# Reshaping a nanobody against a pentapeptide repeat protein

The starting design is a nanobody modelled against the C-terminal region of a pentapeptide repeat-containing protein from Christiangramia. Its CDR3 runs alongside a target strand, while CDR1 and CDR2 cover a neighbouring leucine-rich patch. Every structure and outcome here is a computer model's estimate, and none has been confirmed by experiment.

Target sequence: MGLSFDQCEMFGFNFKAQNGIFDHSSFYKVRLPGFQAQNCSFKNVDFTEAILKEAHFKGSDFTNAIFERTELEKADLLNTSNLRLDPEVNLIKQAKLDLEALPGLLTKFSLNIKQ

Starting nanobody: DVQLVESGGGLVQAGGSLRLSCAASGFTSSNSVMYWGRQAPGKGREWVSGIVSFNGITAYASSVKGRFTISRDNAKNTLYLQMNNLKPEDTALYYCVKLSGLPISDKRVVIEFDYWGQGTQVTVSS

The predicted pose of the binder on its target:
């Protein structure tokens, strides 16, 4: 478990800089609509029950990030990498995605490429 | 609107096979994710298998790997699940889901809606 960003006001952070690193942090139950987080690293971050409507994650890396009951409506998820989330338990309506990101919506299970 | 209608369920003996179909009607986009889920009595919903429509990448739950095959006929807007070597634990209501992506530019989409079928019952007797 990394740093907690609960109740943090993110508008003062410079998220337009490249290579911001939040790896192993917790955003559990954070409320950050419109969160500006371009080109950040969120490896192993817990976004469980986070409210991130209209967040800007363009270019960010979500390797092993946890999305459970996360609100991502209208979020900009373009050019993200390693996004994996279950659309049955997360709110992603009107989120923007690359076509190449769509396989990450199939499941949190490993892909069965041989089938 | 898009409607999903599942068919092909029924009663089958263990070791048997069934082929489920999920026909989509109305306006549909090839930029979608489709999957089969199932719900056995008294249990939560379980993801079974999914496919990304534009490139055909598939995924399977470990419980059905090697026995079930997902496929899609894009011309007919129909999703299929071929189920072989059925077991009593496969007994469930099988439903299909479609996440439609509206194109916003080359290779980029907005997720519009998730559409759910009403399901088709599969019962596997021992």
């Amino acid at each position: 478990m990394g740093l907690s960003f609960d109740q943090c006001e993110m508008f003062g952070f410079n998220f337009k800089a490249q290579n911001g690193i939040f790896d192993h942090s917790s955003f559990y139950k954070v409320r950050l609509p419109g969160f500006q987080a371009q080109n950040c690293s969120f490896k192993n971050v817990d976004f469980t029950e986070a409210i991130l409507k209209e967040a800007h994650f363009k270019g960010s890396d979500f390797t092993n990030a946890i999305f459970e009951r996360t609100e991502l409506e209208k979020a900009d998820l373009l050019n993200t990498s390693n996004l994996r989330l279950d659309p049955e338990v997360n709110l992603i309506k009107q989120a923007k995605l690359d076509l190449e990101a769509l396989p990450g919506l199939l499941t949190k299970f490993s892909l069965n490429i041989k089938q | 609107d898009v409607q999903l209608v599942e068919s092909g369920g029924g009663l089958v003996q263990a070791g048997g096979s069934l082929r489920l179909s999920c026909a989509a009607s109305g306006f549909t986009s090839s930029n979608s994710v489709m999957y089969w889920g199932r719900q056995a009595p008294g249990k939560g919903r379980e993801w079974v298998s999914g496919i990304v429509s534009f490139n055909g990448i598939t995924a399977y739950a470990s419980s059905v790997k090697g026995r079930f095959t997902i496929s899609r006929d894009n011309a007919k807007n129909t999703l299929y699940l071929q189920m072989n070597n059925l077991k009593p634990e496969d007994t469930a209501l099988y439903y299909c889901v479609k996440l439609s992506g509206l194109p916003i530019s080359d290779k980029r989409v907005v997720i519009e809606f998730d559409y759910w079928g009403q399901g088709t019952q599969v019962t596997v007797s021992s």

Numbering is sequential along each chain and follows no antibody scheme. Binder K107, V109 and I111 form backbone hydrogen bonds along the target stretch from Q94 to L99. Binder V33, V52 and F54 lie on the patch formed by target L99, L102, P103 and L106, and binder Y35, R45 and Y95 make polar contacts with target E88. Each step changes the parent sequence, meaning the best design so far, and is compared with it.

## 1. T58→S and V109→I

What happens when binder T58, which grazes target L106, L111 and N112, loses a methyl group, while V109, resting on target L97 and L99, gains one?

The modelled interface improves, and both changes are carried forward. Binder I109 keeps the backbone bond to target L97 and now lies against L97 and L102. Binder S58 makes only light contact, and Y35 loses its hydrogen bond to target E88. Isoleucine may fill the space between the leucines better, but neither change is tested alone.

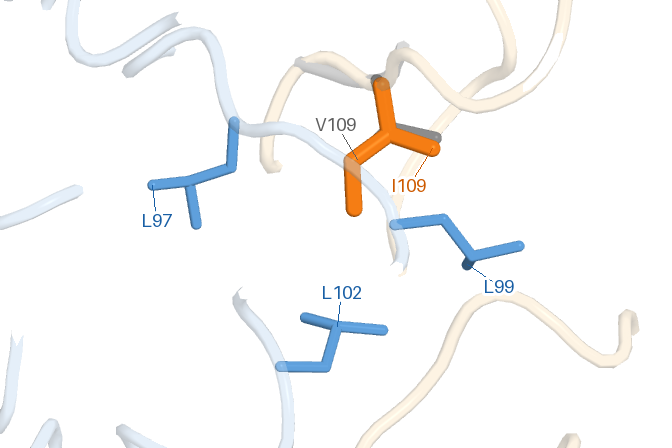
V109→I beside target L97, L99 and L102, with the old side chain gray, the new one orange and target residues blue. The close-ups each come from a single predicted structure, whose polar contacts are dashed; the description keeps to bonds found in a majority of the models.

## 2. S32→N and A59→T

Binder S32 in CDR1 brushes target L102, and A59 in CDR2 sits against target L106 and F109. How do asparagine and threonine fare in their places?

Predicted binding is sharply reduced, and the parent sequence stays. The variant cannot be placed reliably on the target. A branched threonine may crowd the spot that alanine fits, though the asparagine could also be responsible.

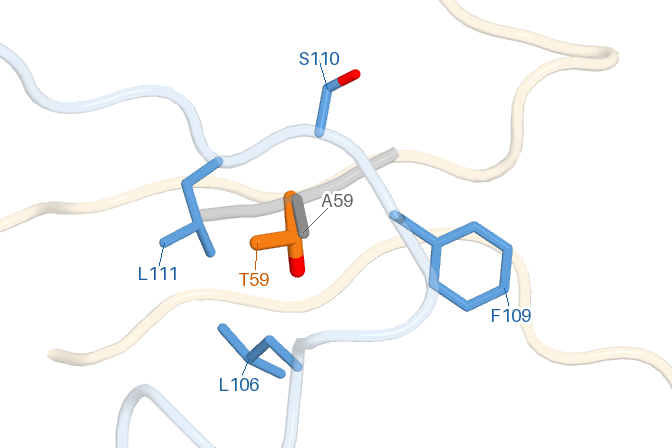
A59→T overlaid on the parent's pose, near target L106, F109 and L111.

## 3. I111→T

Binder I111 in CDR3 nestles against target I92 and L97 while its backbone pairs with target Q94 and A95. What does a smaller, polar side chain do here?

Predicted affinity falls, so isoleucine remains. Threonine keeps the pairing and adds hydrogen bonds to the backbone of target I92, Q94 and A95, but the hydrophobic packing disappears. The new bonds apparently do not make up for it.

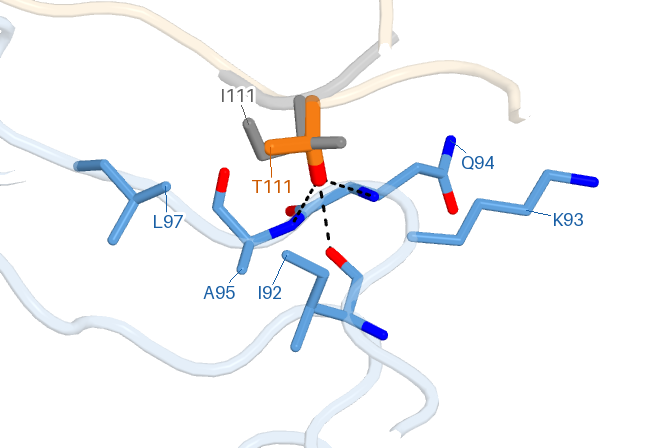
I111→T among target I92, Q94, A95 and L97.

## 4. Y35→D

Binder Y35 now only skims target E88. What follows if it becomes aspartate?

The change is expected to hurt badly and is dropped. No dependable binding arrangement emerges. A negative charge near target E88 could be repelled, and losing the aromatic ring might also disturb the nanobody's own packing.

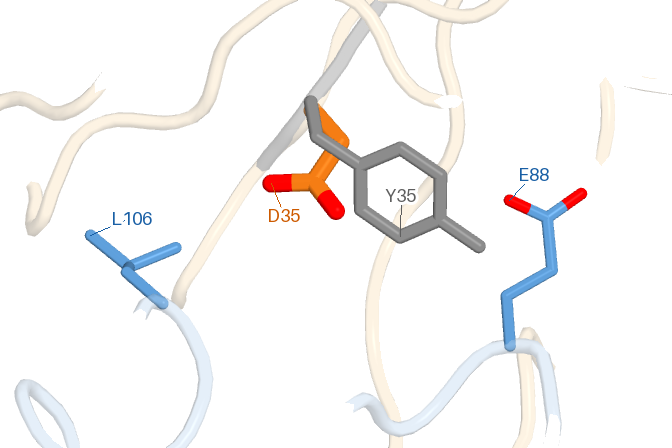
Y35→D overlaid on the parent's pose, with target E88 and L106.

## 5. G56→T

Binder G56 in CDR2 has no consistent contact with the target. Does it matter if threonine takes its place?

The modelled interface deteriorates severely, with no trustworthy placement of the nanobody, and glycine stays. Contacts do not explain this. Glycine can adopt backbone angles that threonine resists, so the loop's shape may depend on it.

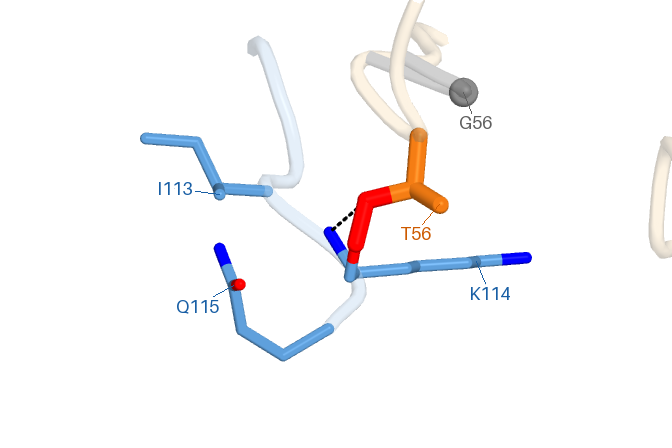
G56→T with target I113, K114 and Q115.

## 6. I57→F and A59→F

Binder I57 leans on target P103, and A59 on target L106 and F109. What is the effect of phenylalanine at both positions?

The pair is predicted to impair binding greatly and is discarded. There is no reliable complex to inspect, but the rings may be too bulky for this surface. Both this step and step 2 enlarge binder A59, which suggests limited room there, although each includes another change.

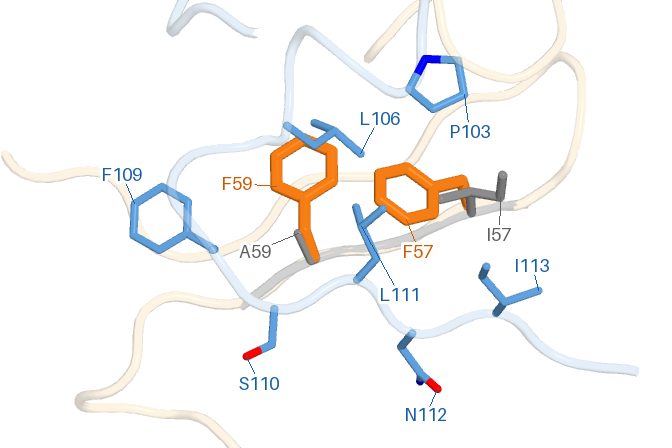
I57→F and A59→F overlaid on the parent's pose, near target P103, L106 and F109.

## 7. F113→E

Binder F113 in CDR3 lies against target K93. How does glutamate compare with the aromatic ring?

Predicted affinity rises, and E113 joins the parent sequence. It still lies against target K93 and now forms a salt bridge with it. The likely advantage is that glutamate can meet the lysine's positive tip while staying in contact with its carbon chain.

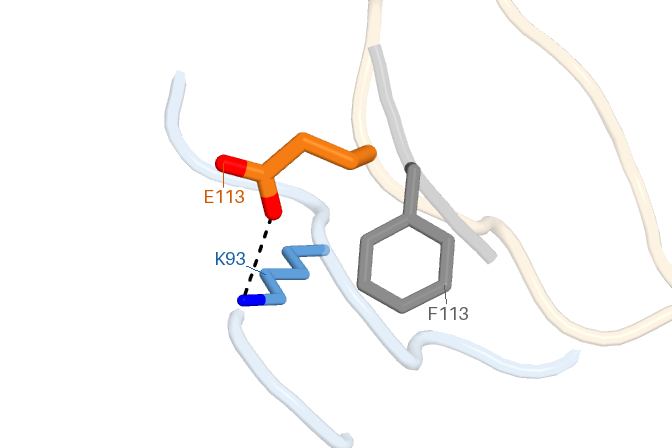
F113→E next to target K93.

## 8. V110→M

Binder V110, within the paired stretch of CDR3, contacts target Q94. What does a longer, unbranched methionine do?

This change is expected to help and is kept. Methionine contacts the same glutamine, and elsewhere binder W47 gains packing against target K108. The flexible side chain may settle more easily over the strand, though the local contacts show no clear cause.

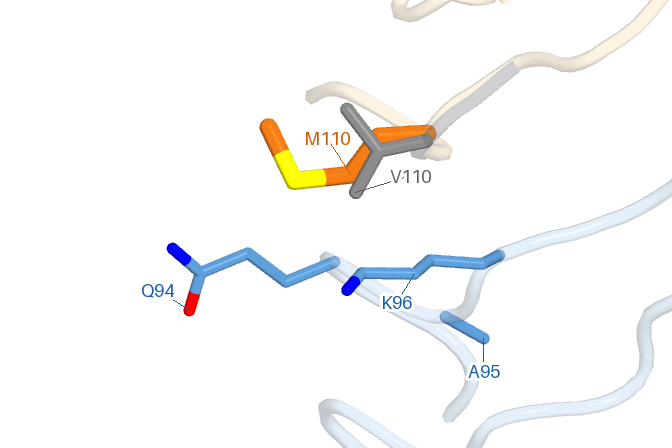
V110→M alongside target Q94, A95 and K96.

## 9. V52→I

Binder V52 in CDR2 sits on target L102, P103 and L106. What comes of adding a methyl group?

Predicted binding is essentially unchanged, so the parent sequence keeps valine. Isoleucine touches the same residues, and binder W47 gains a hydrogen bond to target E88 with no evident net benefit. Valine seems to cover this patch adequately already.

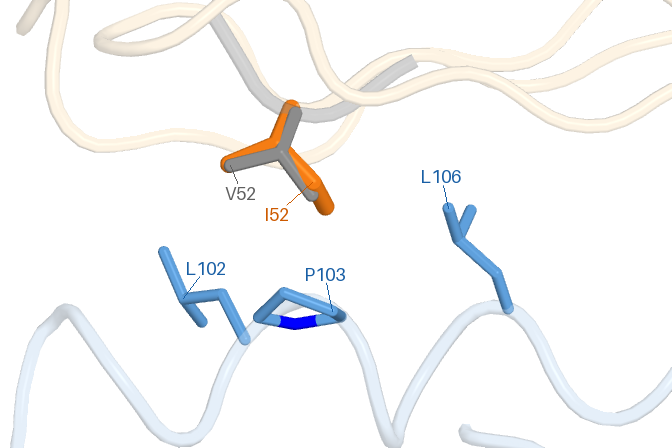
V52→I against target L102, P103 and L106.

## 10. I104→W

Binder I104 in CDR3 rests against target K96. How does tryptophan fare beside this lysine?

Predicted affinity falls steeply, and the change is dropped. The model finds no convincing way to seat the variant. Aromatic rings can pair well with lysine, but this one may be too large for the site or may reshape CDR3.

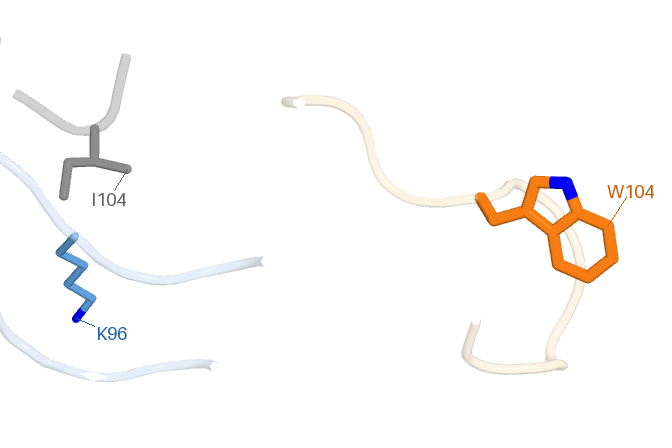
I104→W overlaid on the parent's pose, beside target K96.

## 11. K107→M

Binder K107 makes a backbone-to-backbone hydrogen bond with target L99. What happens when its side chain becomes uncharged methionine?

The modelled interface deteriorates drastically, leaving the nanobody's position uncertain, and lysine is retained. Methionine could make the same backbone bond, so that contact offers no explanation. The lysine's charge or polarity may help keep the loop in shape.

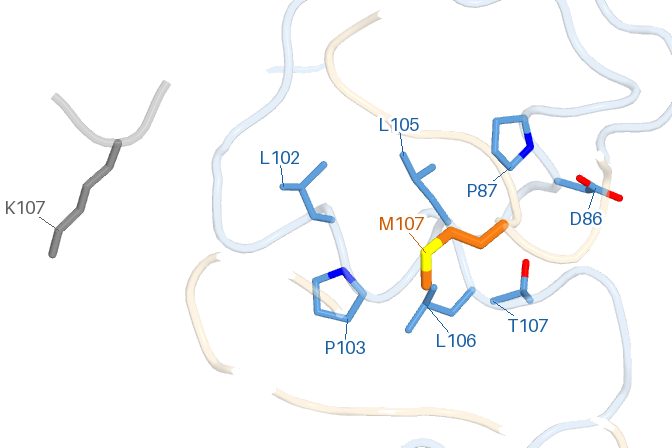
K107→M overlaid on the parent's pose, with target residues including D86, P87, L102 and L106.

## 12. N31→I and R108→I

Binder N31 contacts target L99, while binder R108 lies on target L78, close to the like charge of target K58. What if both become isoleucine?

Predicted binding is greatly reduced, with no credible complex, and neither change is kept. Removing an apparent charge repulsion does not guarantee a gain. Arginine's long reach may matter, or isoleucine may distort CDR1, and this pair cannot separate the two.

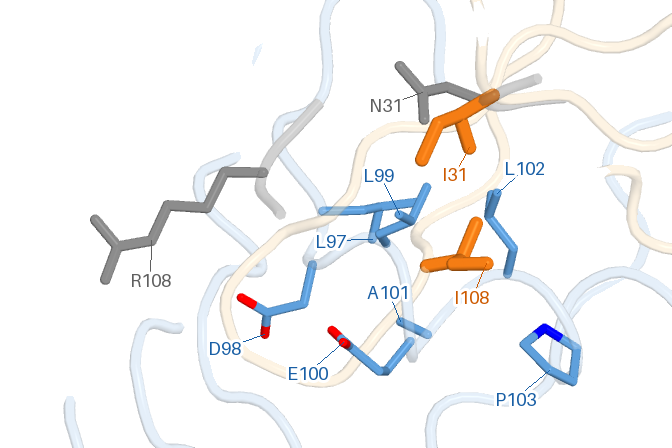
N31→I and R108→I overlaid on the parent's pose, along target L97 to P103.

## 13. Y35→D

In the parent sequence, which has acquired E113 and M110 since step 4, binder Y35 has no persistent target contact. How does aspartate behave in this setting?

It is again predicted to impair binding severely and gives no reliable placement, so tyrosine stays. With no steady contact to lose, the result points to a structural role for the ring or a penalty for negative charge near target E88.

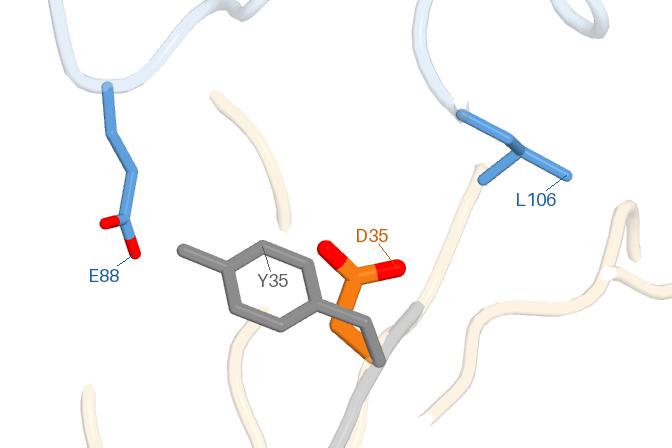
Y35→D overlaid on the current parent's pose, with target E88 and L106.

## 14. N31→L and F54→L

Binder N31 and F54 both press against target L99. What does leucine at each position do?

Predicted affinity falls, and the parent sequence stands. Both new leucines only graze target L99, and binder V52 loses its packing on target L106. Shape probably counts for more here than hydrophobicity alone, though the loss cannot be assigned to either change.

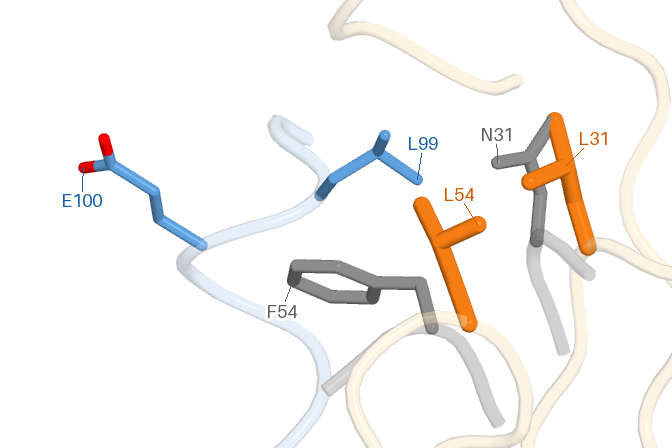
N31→L and F54→L near target L99 and E100.

## 15. V33→W and G50→V

Binder V33 sits against target L102, and G50 lightly touches target L106. What results from enlarging both?

The pair is expected to hurt greatly and is not adopted. The variant has no well-defined position on the target. Added bulk at either site could hold the nanobody away from the leucine patch or disrupt its own packing.

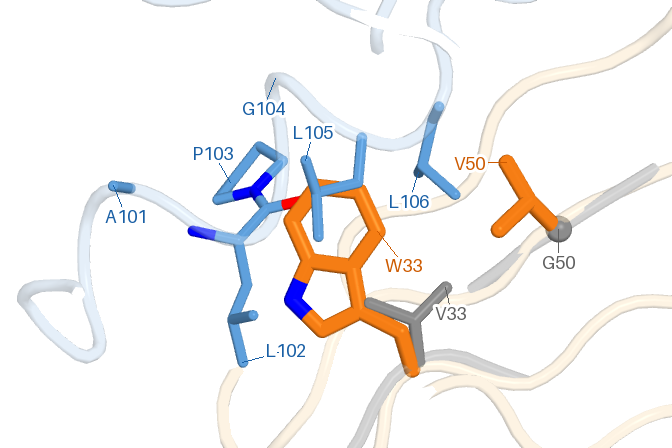
V33→W and G50→V overlaid on the parent's pose, along target A101 to L106.

## The resulting design

The best design overall comes from step 8 and carries T58→S, V109→I, V110→M and F113→E. Its predicted binding is much improved over the start, although the modelled interface is only moderately certain.

Final nanobody: DVQLVESGGGLVQAGGSLRLSCAASGFTSSNSVMYWGRQAPGKGREWVSGIVSFNGISAYASSVKGRFTISRDNAKNTLYLQMNNLKPEDTALYYCVKLSGLPISDKRIMIEEDYWGQGTQVTVSS

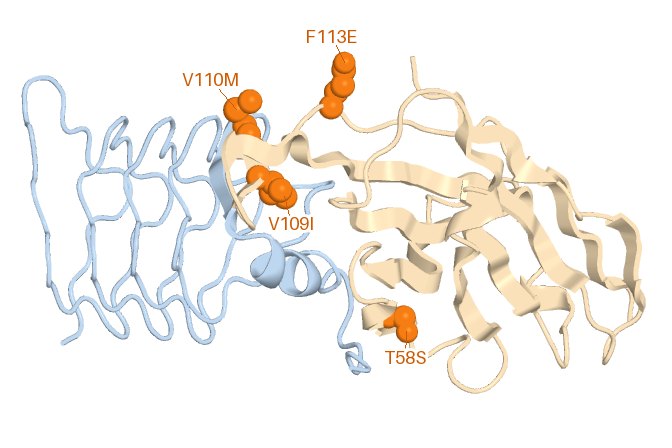
The whole final complex, with the target pale blue, the binder pale orange and side chains that differ from the start as orange spheres.

## What this target wants from a binder

The predictions favor a CDR3 that pairs with the backbone of target Q94 to L99 through binder positions 107, 109 and 111. Hydrophobic side chains support that pairing: binder I111 covers target I92 and L97 better than threonine, and I109 reaches target L97, L99 and L102 in the final model. The gain with binder I109 is shared with S58, whose backbone ends up bonded to target K114. Methionine is favored at binder position 110 and glutamate at 113, although the salt bridge to target K93 seen in step 7 is not among the final model's contacts.

Over the target's leucine patch, the predictions favor keeping compact nonpolar residues at binder 33, 52, 57 and 59, with valine and isoleucine about equal at 52. They also favor keeping binder N31 and F54 against target L99.

The models disfavor the tested pairs that add bulk over this patch, as well as tryptophan at binder 104, methionine at 107, and isoleucine at 31 and 108 together. They also strongly disfavor Y35→D and G56→T, so a binder residue with little target contact is not necessarily free to change.